# Mutating a minibinder against a putative pre-16S rRNA nuclease

The target is a putative pre-16S rRNA nuclease from Acidobacteriota.

Target sequence: MRWLGLDVGASRVGVAVGDEAEGVVTALDPLPFASPEELAHRVAALAAEQGCGAVALGVPRTRRGTSRGERRVAAVARALGQFPELSLVLVDETGTTAEAEARLRAAGVPRRRWPALVDGVAATILLEDVFASRRRGGLTSLT

Starting binder: MNIEIILKSRKDRVLIISIVGDGVSAPKNDPEIWVLAQSVKPDSDPFEVYLKFKKVWDKLEER

Folding the sequences together gives this model.
């Protein structure tokens, strides 16, 4: 099954697409964030276009408890939850932005290009992490 | 709607809870997680569901 991965920022949404069976994940162009409802409609349309049945949404671990970031993700999750054809996956997210920056640095990408690329790379990492976690979860239970 | 929640441990453990229609897939060897999973309604707010499981999961990880 194909999946979309979303990394929701204040003004832009990082997007990736991947096939869980193949394990290949590709960054797509970011989406603008105008409102949770408009974003959810854009995501549903993109999912239909890409043949995706699931959407992974990263829930950031806030160190300072910022209510805006938390409210933004909560509103997006609620809006996406109103599309019955989609499976919504909420995943605990740790350090995806830092890892995205590390990947850009290792690839020799100039820092001036990072603002245009980092959201897509973070979304890729998010979706890769979802696939890895589901492989481990299928073989492991809490004991 | 189908909802899945993925929570990760710093020690490489993973908790996955799947809510499909009226069905819930959750580990039965943790009674607090299992009871919480049985309380999820089809029209529940996905983020509120996530927070409830996150709160319980974080307690378990402290131990």

All structures and binding effects here come from computation, not experiment.

## 1. Ile3→His and Ile6→Thr

Binder Ile3 grazes target Leu88, while binder Ile6 rests against target Val89, Val91 and Arg134. With the starting binder as the baseline, are these mutations beneficial, detrimental or neutral?

Result: Predicted to be strongly detrimental. No reliable bound structure emerges. Polar side chains probably suit this largely hydrophobic target strand poorly.

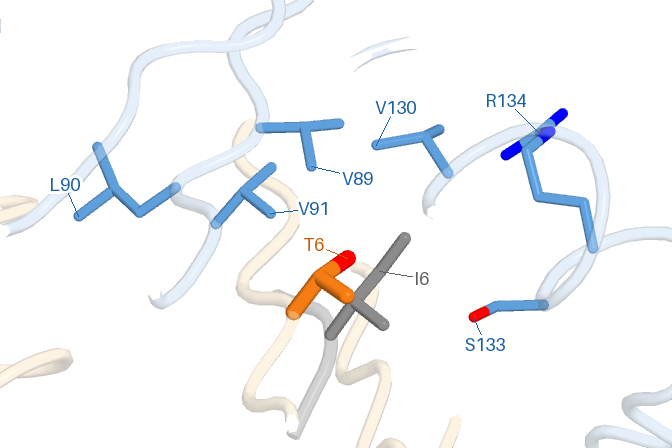
Ile6→Thr near target Val89, Val91 and Arg134, with the old side chain gray, the new one orange and target residues blue. Here and below, any dashes link polar atoms that lie close in one sampled model; some don't hold up in repeat predictions, and the text doesn't count them.

## 2. Ile5→Glu and Tyr50→Trp

Binder Ile5 brushes target Leu90; binder Tyr50 contacts target Val59 and Leu90 and hydrogen-bonds to Asp92. How would this mutant's affinity compare with the baseline's?

Result: Much lower predicted affinity, with no dependable placement. Charge beside a leucine, or a bulkier ring lacking tyrosine's hydroxyl, could be responsible.

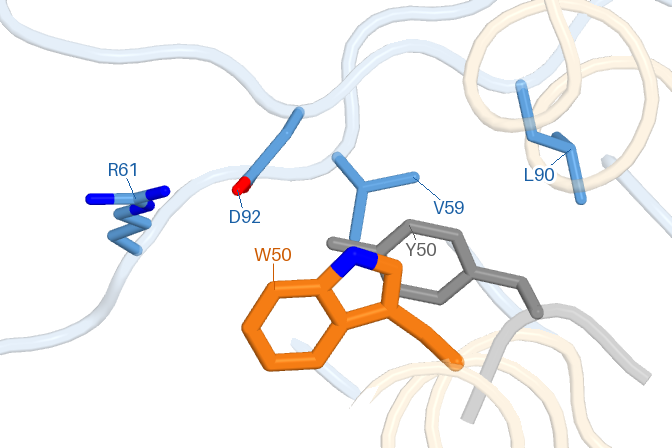
Tyr50→Trp, overlaid on the baseline's pose, near target Val59, Leu90 and Asp92.

## 3. Ile5→Leu and Asp45→Ala

Binder Ile5 and Asp45 only skim target Leu90 and Arg78, respectively. Would these mutations compromise the hold?

Result: Unlikely; the predicted hold is similar, and the baseline stays. Binder Leu5 settles against target Leu90, while binder Ala45 finds no lasting partner. Small effects may cancel.

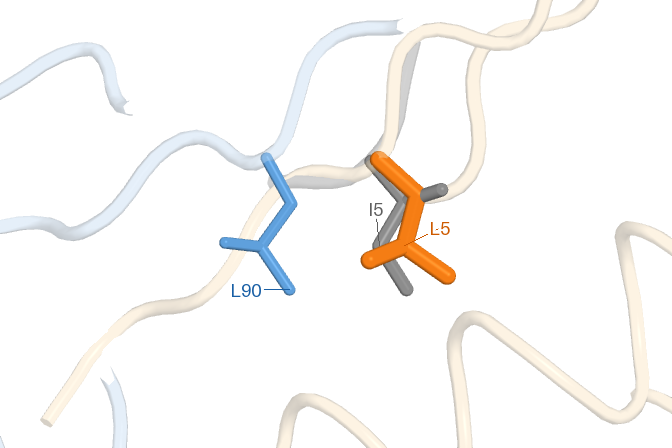
Ile5→Leu beside target Leu90.

## 4. Leu15→Tyr and Ile16→Glu

Binder Leu15 has no consistent contact, but its neighbor Ile16 lies against target Arg134 and Gly137. Does this mutant have better affinity?

Result: No, far poorer predicted affinity, without a credible complex. Glutamate may spoil nonpolar packing despite the nearby arginine, or tyrosine may disturb the binder's fold.

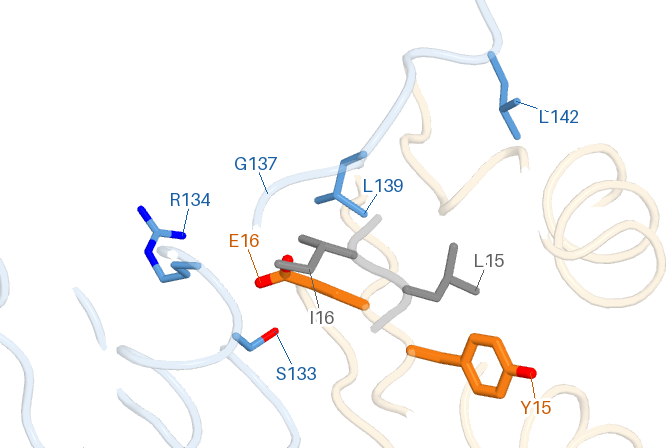
Leu15→Tyr and Ile16→Glu near target Arg134, Gly137 and Leu139.

## 5. Val14→Thr and Asn29→Gln

On the binder's second strand, Val14 meets target Ser133; binder loop residue Asn29 grazes target Thr143. Is this pair beneficial, detrimental or neutral?

Result: Neutral in the prediction, and not kept. Binder Thr14 forms a backbone hydrogen bond with target Leu139. Threonine's valine-like shape may explain the tolerance.

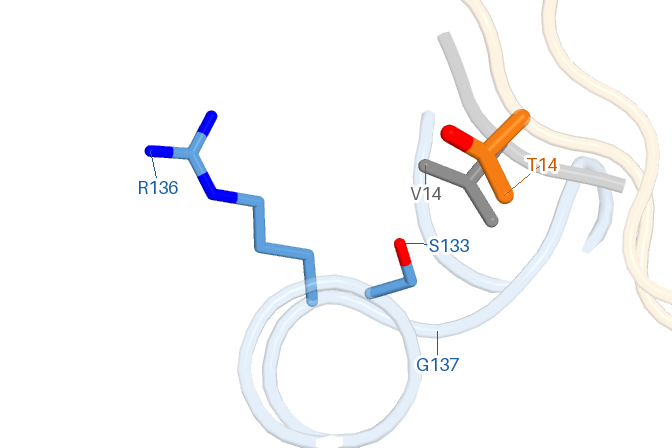
Val14→Thr near target Ser133, Arg136 and Gly137.

## 6. Val14→Ile and Lys54→Gln

Binder Val14 touches target Ser133. Binder Lys54 forms a salt bridge with target Asp92 but sits near like-charged Arg61. How would affinity compare after both mutations?

Result: Comparable predicted affinity, so the baseline stands. Binder Ile14 reaches target Ser133 and Arg136, and binder Gln54 leans on target Arg61. Relief from repulsion may offset the lost bridge.

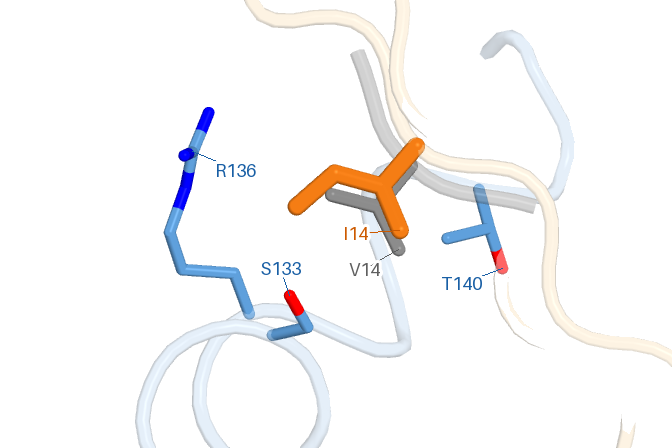
Val14→Ile near target Ser133, Arg136 and Thr140.

## 7. Arg10→Glu and Gly23→Lys

Neither binder Arg10, in a loop, nor Gly23, on the third strand, steadily contacts the target. Would these mutations loosen the hold?

Result: Unlikely; the modelled hold tightens, and this becomes the baseline. Neither new residue makes lasting contact, but binder Asp12 gains a salt bridge to target Arg136. A less positive loop may suit the nearby target arginines.

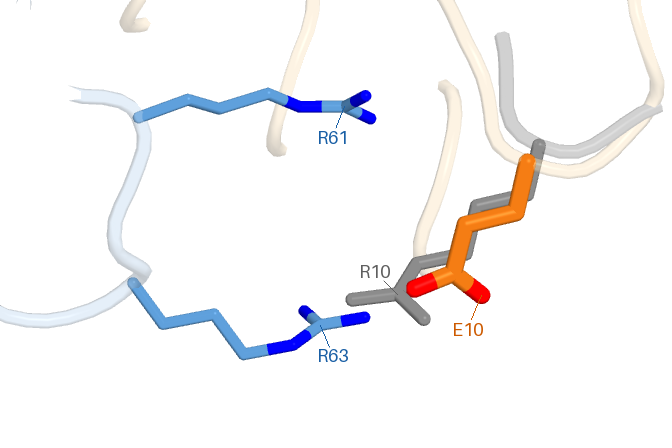
Arg10→Glu with target Arg61 and Arg63.

## 8. Ser25→Glu and Trp34→Val

Binder Ser25 brushes target Ser141 and Leu142; Trp34, in the binder's first helix, has no stable target contact. Do these mutations improve affinity?

Result: Yes, predicted affinity improves, and both carry forward. Neither new residue steadily engages the target. Binder Leu7 and Lys8 gain contacts with target Asp92, while binder Asp12 loses its salt bridge and Tyr50 its hydrogen bond. These shifts do not clearly explain the gain.

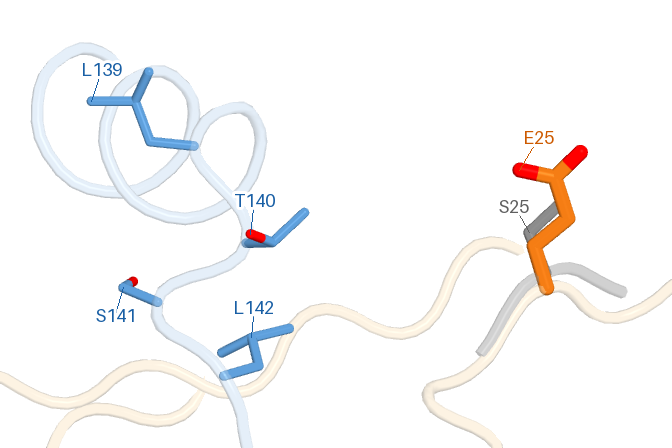
Ser25→Glu near target Leu139, Ser141 and Leu142.

## 9. Glu4→Lys and Leu7→Lys

Binder Glu4 pairs its backbone with target Leu88 and Leu90 and forms a salt bridge with Arg134. Binder Leu7 touches target Asp92. Are two lysines beneficial, detrimental or neutral?

Result: Severely detrimental in the prediction, leaving no convincing binding arrangement. Reversing the charge probably turns attraction to target Arg134 into repulsion, though binder Lys7 may contribute.

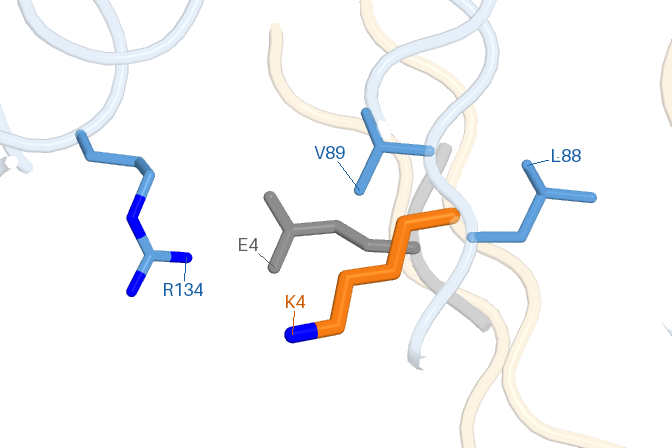
Glu4→Lys near target Leu88, Val89 and Arg134.

## 10. Ile5→Val and Phe47→Gln

Binder Ile5 skims target Leu90. Phe47, on the binder's second helix, nestles among target Val59, Glu70, Val73 and Ala74. How would this mutant's affinity compare?

Result: Far lower computed affinity, with no trustworthy placement. Polar glutamine probably cannot replace the ring on this mostly nonpolar patch, although valine's effect is not separated.

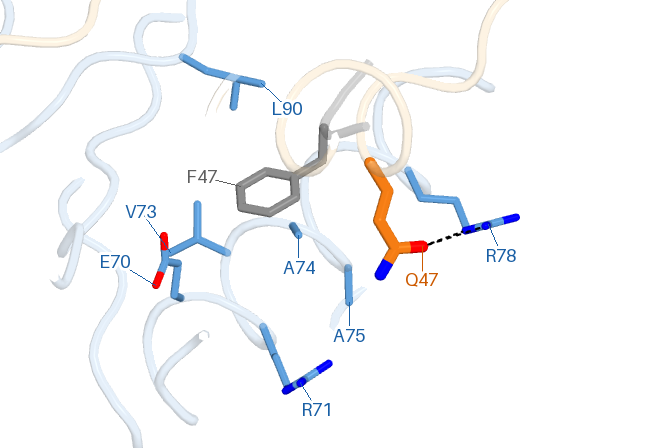
Phe47→Gln near target Glu70, Val73 and Ala74.

## 11. Lys8→Glu and Arg13→Lys

Binder Lys8 makes a backbone hydrogen bond to target Asp92 and a salt bridge with Asp129; binder Arg13 grazes target Thr143. Would these mutations compromise the hold?

Result: Yes, the predicted hold weakens. Binder Glu8 switches to target Ser133 and Arg136, and binder Lys13 has no lasting contact. Despite a new salt bridge, negative charge may be unwelcome near the two aspartates.

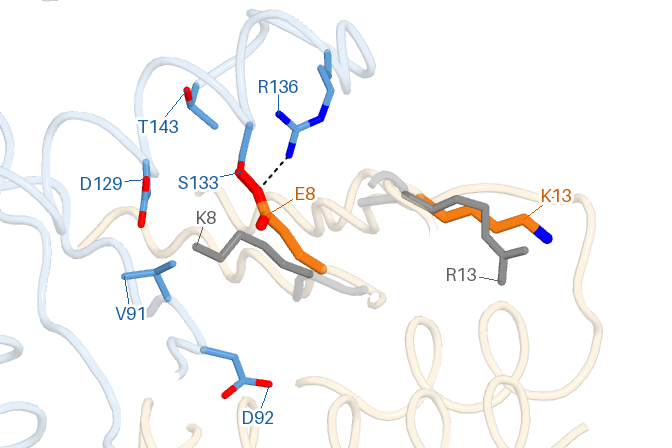
Lys8→Glu and Arg13→Lys with target Asp92, Asp129, Ser133, Arg136 and Thr143.

## 12. Ile6→Thr and Asn29→Val

Binder Ile6 now contacts target Val89, Val91, Val130 and Arg134; binder Asn29 brushes target Leu142 and Thr143. Does this mutant bind better than the baseline?

Result: No, predicted affinity is far poorer. Binder Thr6 retains the backbone hydrogen bonds but packs only against target Val91, and binder Val29 makes no steady contact. Together with mutant 1, this suggests that backbone pairing needs hydrophobic support.

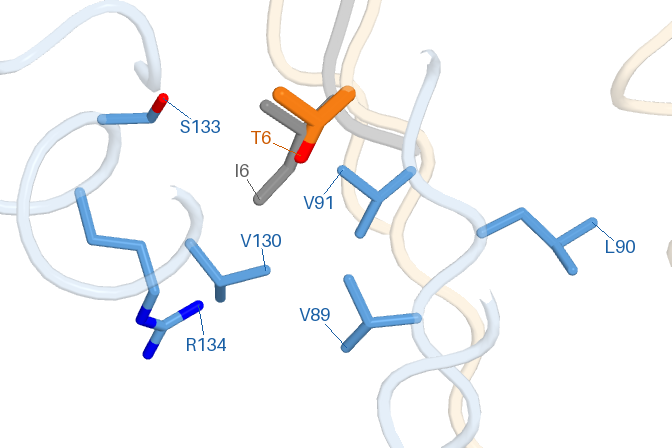
Ile6→Thr near target Val89, Val91, Val130 and Arg134.

## 13. Asp12→Gln and Pro27→Ala

Binder Asp12 lightly touches target Arg136, and binder loop residue Pro27 rests on target Leu142. Is this pair beneficial, detrimental or neutral?

Result: Computed as neutral, and not adopted. Binder Gln12 still grazes target Arg136, while binder Ala27 skims target Gly137 and Leu139. New packing between binder Glu25 and target Leu139 may offset lost contacts.

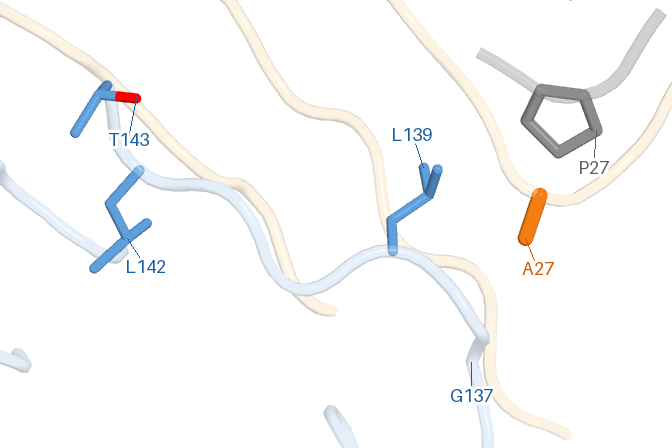
Pro27→Ala near target Gly137, Leu139 and Leu142.

## 14. Lys8→Arg and Gln38→Lys

Binder Lys8 engages target Asp92 and Asp129, whereas binder Gln38 has no regular target partner. How would affinity compare with both replaced?

Result: Higher predicted affinity, making this the baseline. Binder Arg8 forms salt bridges with both aspartates and hydrogen-bonds to target Asp92's backbone; binder Lys38 makes no stable contact. Arginine's broad charged group plausibly helps, though neither mutation is tested alone.

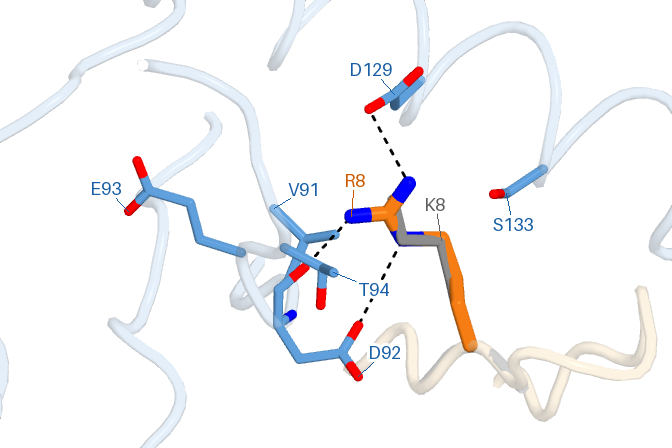
Lys8→Arg near target Asp92 and Asp129.

## 15. Ile3→Leu and Pro27→Thr

Binder Ile3 scarcely reaches target Leu88, and binder Pro27 lies on target Leu142. Would these mutations weaken the hold?

Result: Unlikely; the predicted hold tightens, and both are kept. The binder shifts, placing its Leu3 against target Leu88 and Leu90 and its Thr27 against target Gly138 and Leu139. A closer fit at either site could explain the improvement.

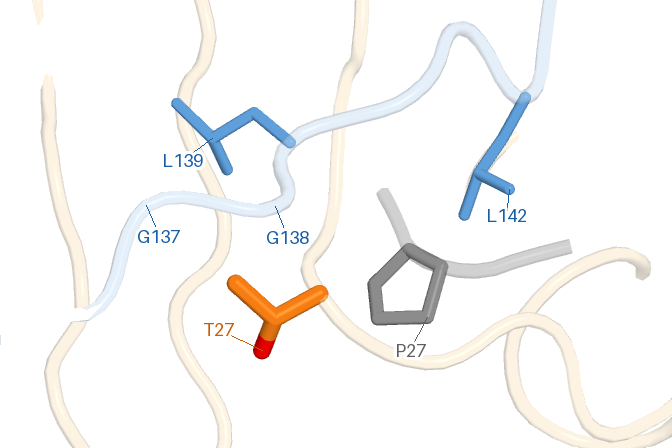
Pro27→Thr near target Gly138, Leu139 and Leu142.

## 16. Asn2→Arg and Ile5→Leu

Binder Asn2 hydrogen-bonds to target Ser87 and pairs with Leu88's backbone; binder Ile5 brushes target Leu90. Do these mutations give better affinity?

Result: Yes, better predicted affinity, and both carry forward. Binder Arg2 keeps its packing and backbone pairing but loses the bond to target Ser87. Binder Leu5 sits against target Leu90, which may help, but the same contact appears in neutral mutant 3, so the cause is uncertain.

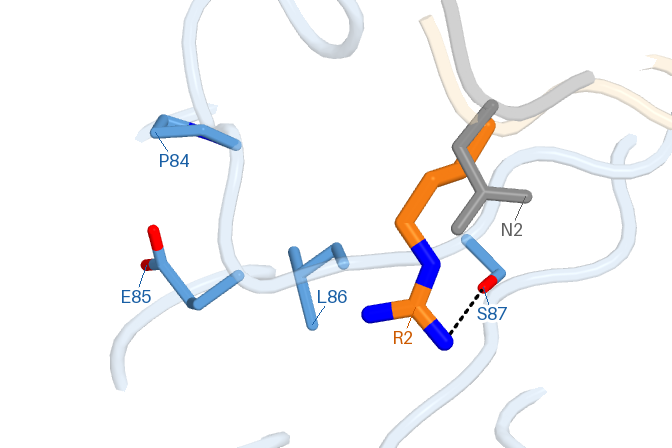
Asn2→Arg near target Glu85 and Ser87.

## What does this target want from a binder?

Mutant 16 is the best design, predicted to bind far better than the start: MRLELILRSEKDRVLIISIVGDKVEATKNDPEIVVLAKSVKPDSDPFEVYLKFKKVWDKLEER

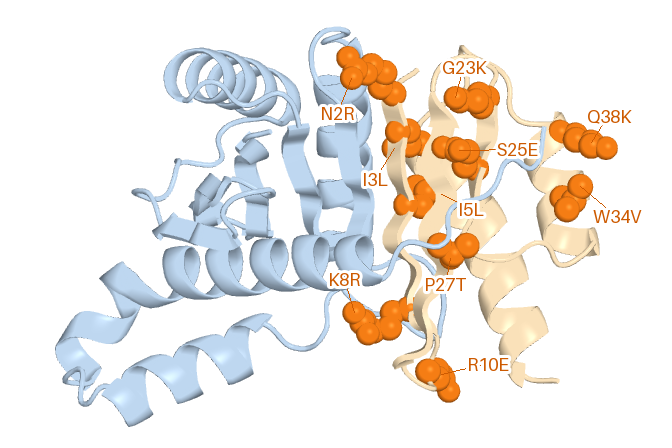
The final complex, with the target pale blue, the binder pale orange and side chains that differ from the start as orange spheres.

The predictions favor a binder strand paired with the target's Leu88–Asp92 strand, with leucines at binder positions 3 and 5 and isoleucine at 6 covering nonpolar surface. They also favor binder Glu4 facing target Arg134, and arginine at binder position 8, although its salt bridges are absent from the final model.

On the second helix, they favor keeping binder Phe47 and Tyr50 against the patch around target Val59, while binder residues 24–27 follow the target's tail. Binder positions 12, 14 and 54 appear more forgiving.

Judging from paired mutations, the predictions disfavor polar replacements for binder Ile6, Ile16 and Phe47, charge reversals at 4 and 8, and possibly tryptophan at 50.